# Editing a minibinder against bacterial ribosomal protein bS16

The target is the bacterial small ribosomal subunit protein bS16.

Target sequence: MAVTLRLARHGQKKRPFYRIVAADKSCRRDGRFLEIVGTYNPMVDPADVTLKEDRVKHWIDRGATTSELVRSLIRKKIPGYLESIEEKRRSKIQLLRKKRKERAASR

Starting minibinder: GPPPPGASAEDEDARQQAQDEYDFVFFHLKYRLEKRLGKKQGKQLAQQIMQSLDEEQMAELIAAFIEEIPQ

This is the structural model for those sequences.
Amino acid sequence: MAVTLRLARHGQKKRPFYRIVAADKSCRRDGRFLEIVGTYNPMVDPADVTLKEDRVKHWIDRGATTSELVRSLIRKKIPGYLESIEEKRRSKIQLLRKKRKERAASR
Amino acid sequence: GPPPPGASAEDEDARQQAQDEYDFVFFHLKYRLEKRLGKKQGKQLAQQIMQSLDEEQMAELIAAFIEEIPQ
Repeated sequence: MAVTLRLARHGQKKRPFYRIVAADKSCRRDGRFLEIVGTYNPMVDPADVTLKEDRVKHWIDRGATTSELVRSLIRKKIPGYLESIEEKRRSKIQLLRKKRKERAASR
Repeated sequence: GPPPPGASAEDEDARQQAQDEYDFVFFHLKYRLEKRLGKKQGKQLAQQIMQSLDEEQMAELIAAFIEEIPQ
């Protein structure tokens, strides 16, 4: 199951309210989701965004992707977190490339 | 309507991401323009602006509006 964090429209036609959800990347338009991990209320100024940090981190640590908008919201509300995950990934890739070079050079 | 037969999960995900970005920018732009120009004219101008934005302009507006959200 491939999971993504994305917005899901909720609330009344003239009073939009969004949930931030963990959802399967299926083609379903109904917007079925596994968990609500936050809210976004554009009807106040400044706009109100909440994230359940532990739930967001739970899904991302387990390989969930994010829409670009949700990614930007996470960077704003949980500063440094996504950057640390990306740094760990980059360091792992560099290490694996170094080990491949070492194996090729030894034989 | 329902997605075309054979649409992939990646195509549907990309479509939903684009719609989320459009809705985010449109609502924030409309909100500001309606406060300045009145509801009818502000919405009309917001709609006109949305039709002319390219991908780079969309990203710049998203970044600007997110910067206004409190920590």

All structures and effects on binding described here are computational predictions, not measurements.

## 1. I69Q

I69Q lowers predicted affinity. In the starting design, binder I69 lies in the C-terminal loop, against target V49, with its backbone hydrogen-bonded to target K76. The mutant cannot be placed reliably, possibly because polar glutamine suits this hydrophobic contact poorly.

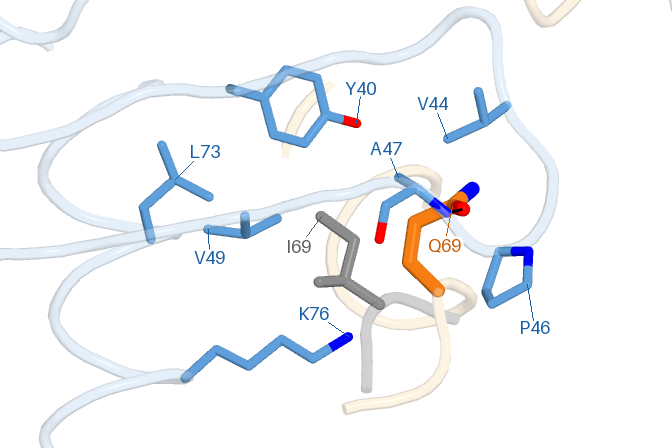
I69Q near target Y40, V49 and K76, with the old side chain gray, the new one orange and target residues blue. Throughout, dashed lines are the polar contacts of just the one model drawn; the text goes by what most predictions agree on, which may be fewer bonds.

## 2. D20W + Q71M

D20W + Q71M is predicted to be deleterious. Binder D20, in helix 1, only grazes target R6, L7 and L69, while the backbone of binder Q71 bonds to target K77. Tryptophan may be too bulky here, but the mutant's placement is uncertain and neither edit is isolated.

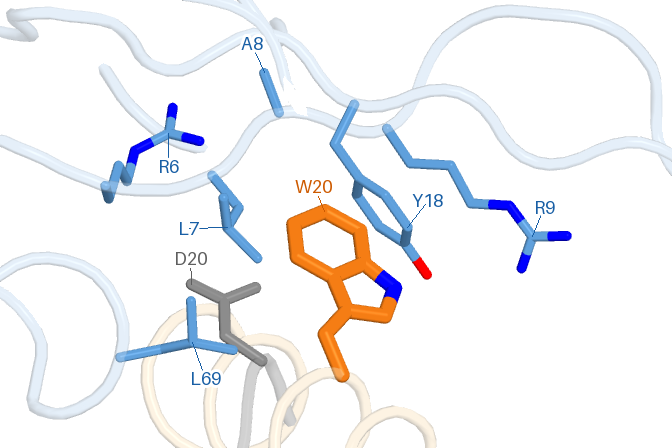
D20W beside target R6, L7, R9 and L69.

## 3. F24I + E67K

With F24I + E67K, predicted binding is essentially unchanged. Isoleucine keeps the helix 1 phenylalanine's hydrophobic contacts with target Y40 and L69 and adds Y18. Binder position 67 bonds to target K76 through its backbone, which may explain why charge reversal appears tolerated. The edits are not retained.

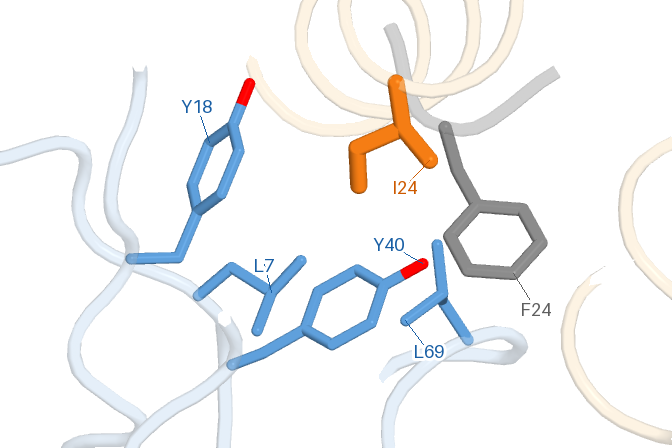
F24I among target L7, Y18, Y40 and L69.

## 4. F24K + K35N

Predicted affinity falls sharply with F24K + K35N, and no dependable binding mode emerges. The first edit brings charge to the hydrophobic contact with target Y40 and L69; the second removes the lysine that pairs with target D45. Either could be responsible.

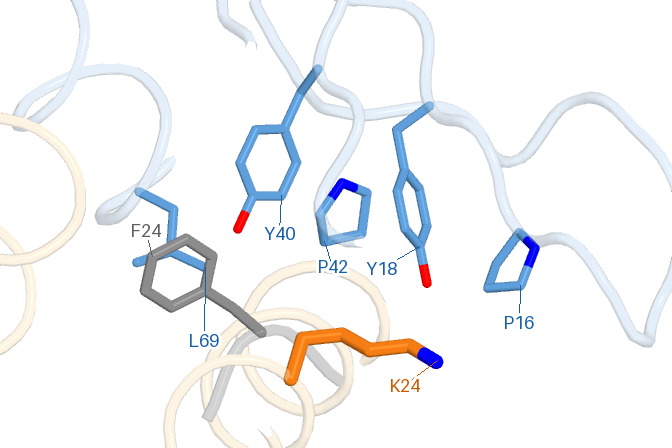
F24K facing target Y18, Y40 and L69.

## 5. D20S + I66L

D20S + I66L reduces predicted binding. Binder D20 has only marginal contacts, whereas I66, in helix 3, rests against target S72 and K76. Lost charge or altered branching could matter, but the modelled complex is too uncertain to say.

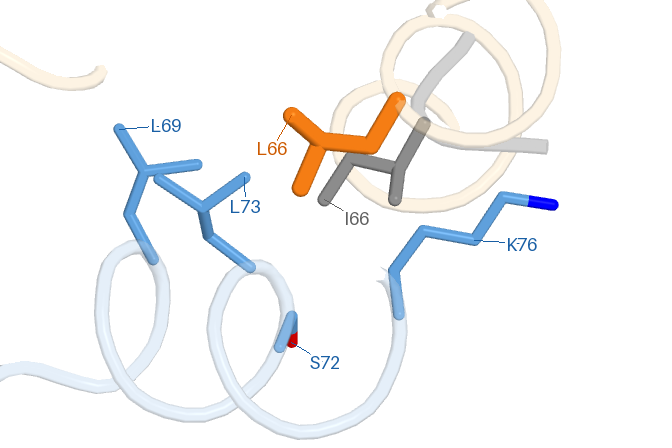
I66L next to target S72, L73 and K76.

## 6. F24L

F24L is predicted to be strongly beneficial. Leucine keeps the contacts with target Y40 and L69 and also reaches Y18 and P42, suggesting that it fits this hydrophobic patch better than a rigid ring. Nearby, binder E21 gains a hydrogen bond to target S67. This mutant replaces the starting design as the parent sequence, on which edits are made and judged.

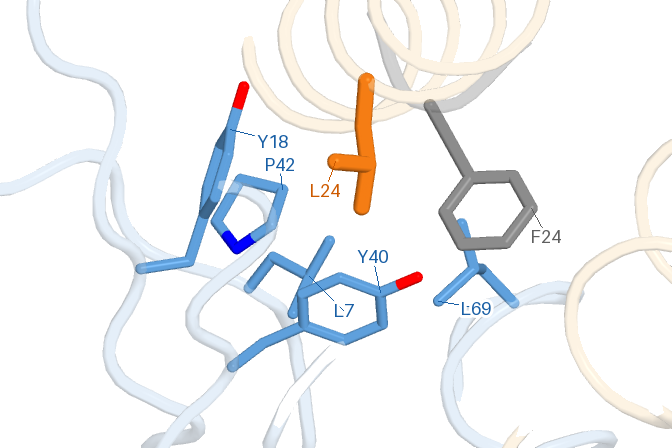
F24L among target Y18, Y40, P42 and L69.

## 7. E10D + E68Q

E10D + E68Q is predicted to be neutral. The shorter D10 loses contact with target K25, while Q68 removes a binder charge close to the similarly charged target D45. Relief of repulsion may offset the lost contacts, which include the salt bridge from binder D13 to target R6. The parent sequence stays.

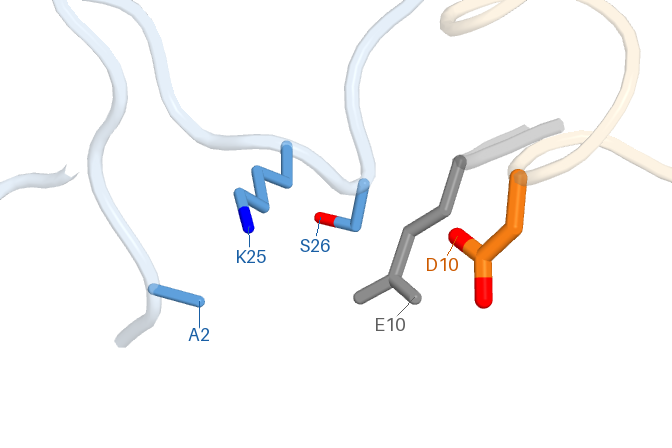
E10D near target K25 and S26.

## 8. A9E + Q17L

A9E + Q17L leaves predicted affinity about the same and is not kept. Binder position 9 loses contact with target S26, and L17 only brushes target R6, against which glutamine rested. These contacts near the start of helix 1 appear dispensable in this parent sequence.

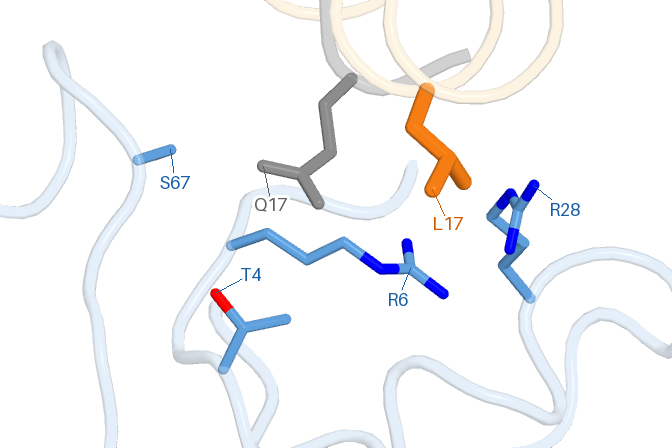
Q17L near target T4, R6 and S67.

## 9. A9N + I69Y

A9N + I69Y is predicted to be very harmful, leaving the binder's position unresolved. In the parent sequence, A9 touches target S26 and I69 nestles against target Y40, A47 and V49. Since mutant 8 tolerates losing the S26 contact, crowding by tyrosine is the likelier cause, although it is not tested alone.

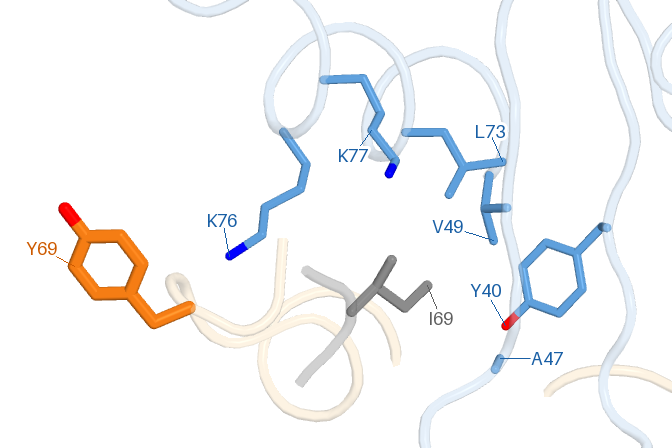
I69Y, overlaid on the parent sequence's pose, near target Y40, A47 and V49.

## 10. H28Y

Predicted binding is greatly reduced by H28Y. Binder H28, in helix 1, hydrogen-bonds to target Y40 and lies against Y40 and P42. Tyrosine holds no stable contact and the binder shifts, suggesting that the larger ring cannot reproduce histidine's geometry.

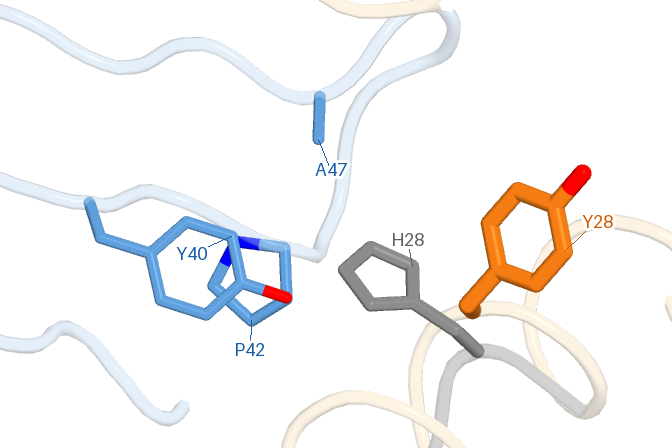
H28Y beside target Y40 and P42.

## 11. E21D + F27T

Predicted affinity rises with E21D + F27T, both in helix 1. Aspartate keeps the hydrogen bond to target S67 and adds bonds to the backbone of target E68 and L69, as expected of a short carboxylate capping the start of a helix. Threonine trades phenylalanine's contacts with target P16, P42 and M43 for packing and a hydrogen bond with Y18. Either edit may contribute, and both enter the parent sequence.

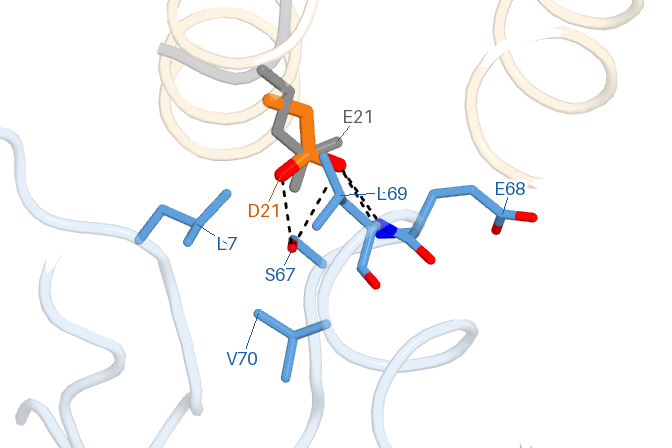
E21D beside target S67, E68 and L69.

## 12. A59S + I66V

A59S + I66V improves predicted binding. In helix 3, serine hydrogen-bonds to target E68, where alanine had no lasting contact. The smaller valine preserves isoleucine's packing against target S72, L73 and K76. The new bond is a plausible cause, though the effects are not separated. Both edits are carried forward.

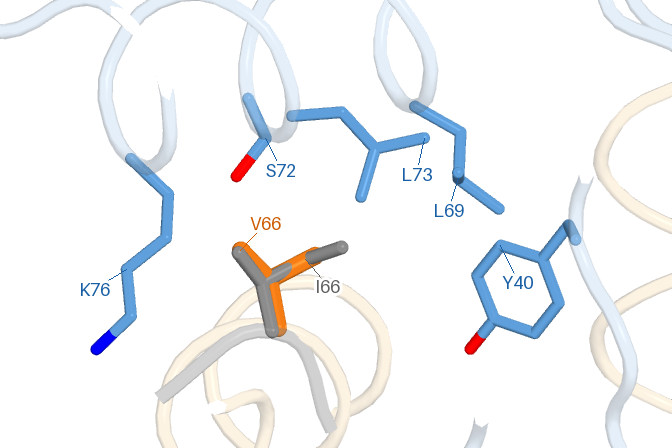
I66V against target S72, L73 and K76.

## 13. S59Y + V66E

S59Y + V66E is predicted to be strongly deleterious. Tyrosine touches target E68 without serine's hydrogen bond. Glutamate bonds to target S72 but loses the packing against K76 and places charge beside hydrophobic L73. Both changes could be costly.

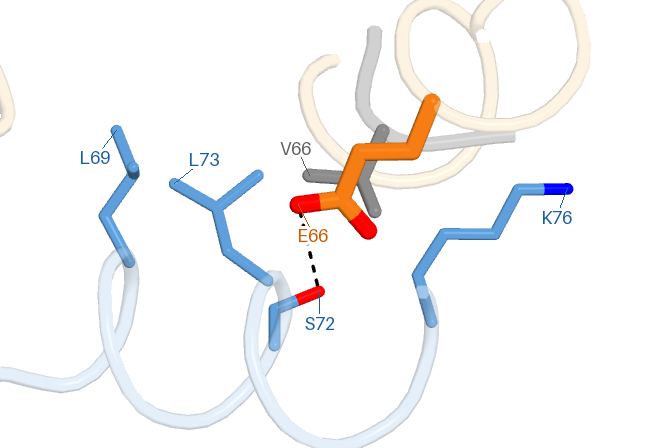
V66E near target S72, L73 and K76.

## 14. D21E + T27E

Predicted affinity drops steeply with D21E + T27E. Binder E21 still bonds to target S67 but not to the backbone of E68 and L69. Binder E27 touches target P16 and loses Y18. The longer side chains apparently miss the close hydrogen bonds available to short ones.

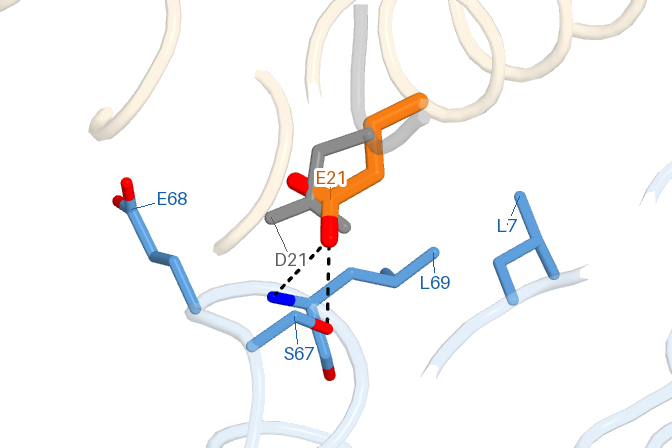
D21E next to target S67, E68 and L69.

## 15. L24F + R32V

L24F + R32V markedly reduces predicted binding. Phenylalanine keeps leucine's neighbors and adds target P42, but binder H28 loses its hold on target Y40. Binder R32 only skims target D45, and valine makes no persistent contact. Together with mutant 6, this points toward the ring at position 24, without excluding R32V.

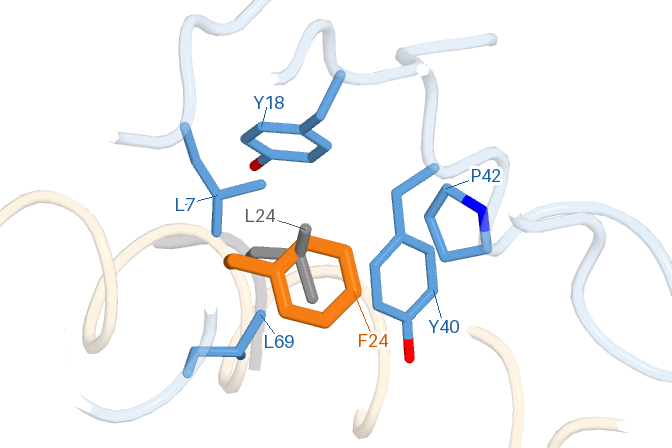
L24F among target L7, Y18, Y40 and L69.

## 16. L24I

L24I is predicted to be very harmful. Both isomers contact target L7, Y18, Y40 and L69, so these partners do not explain the difference. However, binder D23 loses its salt bridge to target R9 and its hydrogen bonds to Y18. Branching nearer the backbone may alter how helix 1 sits, consistent with isoleucine offering no gain over phenylalanine in mutant 3.

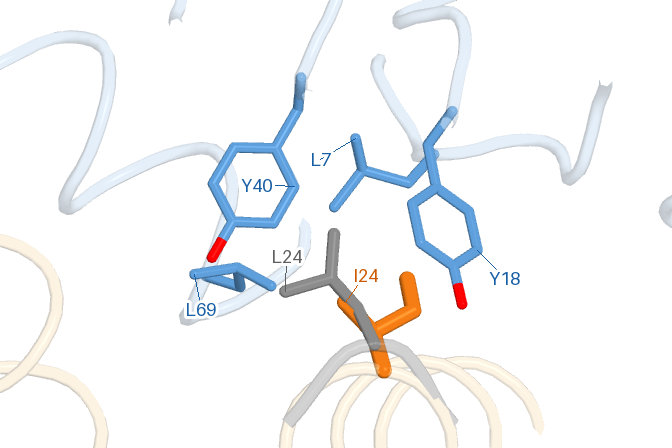
L24I facing target L7, Y18, Y40 and L69.

## 17. D21H + T27F

With D21H + T27F, predicted affinity falls substantially. Histidine touches target E68 but makes none of aspartate's hydrogen bonds. Phenylalanine spreads across target R9, P16, P42 and M43 while giving up Y18. Broader packing does not appear to compensate for the lost polar contacts.

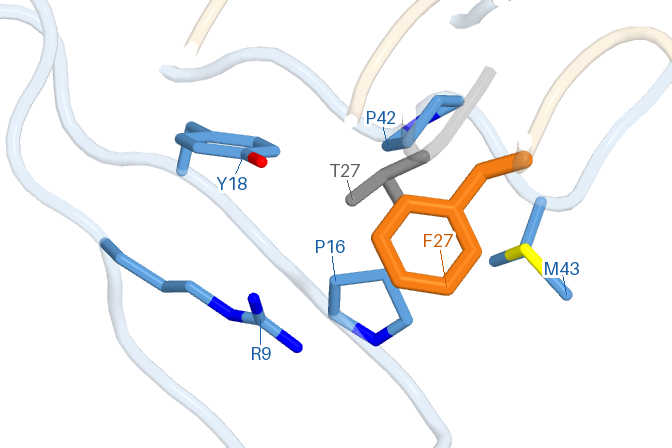
T27F near target R9, P16, Y18, P42 and M43.

## 18. D21Y + E68F

D21Y + E68F is predicted to be highly deleterious. Tyrosine keeps a bond to the backbone of target L69 but loses those to target S67 and E68. Binder F68 removes the like charge near target D45 and scarcely reaches P46. Removing that charge is tolerated in mutant 7, so losing D21 seems the likelier cause.

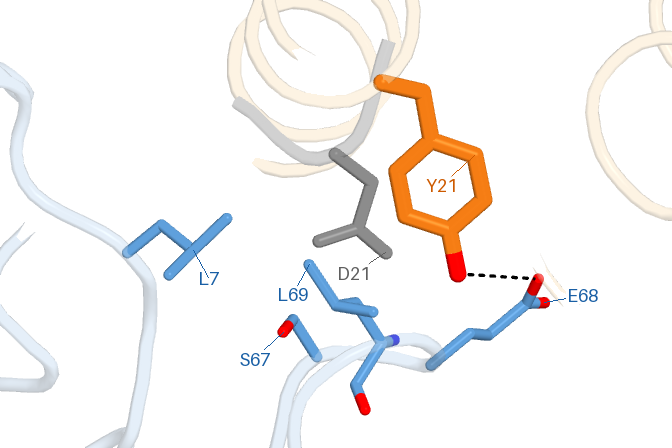
D21Y beside target S67, E68 and L69.

## The final design and what bS16 favors

The best design is mutant 12, which carries E21D + F24L + F27T + A59S + I66V. Its predicted binding is far better than that of the starting design, and its interface is modelled with confidence.

Final sequence: GPPPPGASAEDEDARQQAQDDYDLVFTHLKYRLEKRLGKKQGKQLAQQIMQSLDEEQMSELIAAFVEEIPQ

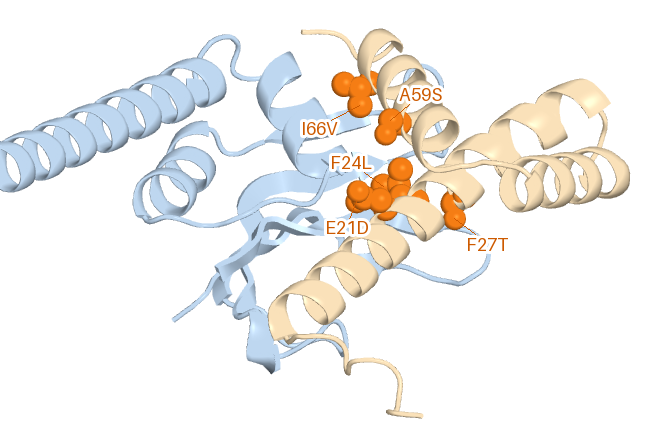
The final complex, with the target pale blue, the binder pale orange and side chains that differ from the start as orange spheres.

The predictions favor a helix 1 centered on leucine at position 24, against target L7, Y18, Y40 and L69, with histidine at 28 bonding to target Y40. These preferences are supported by single edits. Paired edits suggest short polar residues alongside: aspartate at 21 for target S67 and the adjoining backbone, and threonine at 27 for target Y18. In the final model, binder D20, D23 and K35 add salt bridges to target R29, R9 and D45, respectively.

In helix 3, the favored combination is serine at 59, bonding to target E68, and valine at 66, against target S72, L73 and K76. The following loop favors isoleucine at 69, against target Y40 and V49, while its backbone bonds to target K76 and K77.

The predictions argue against phenylalanine or isoleucine at binder position 24, tyrosine at 28 and glutamine at 69. Less certainly, because these come from paired edits, they disfavor charge at 24 or 66, tyrosine at 59 or 69, and longer or aromatic side chains at 21 and 27.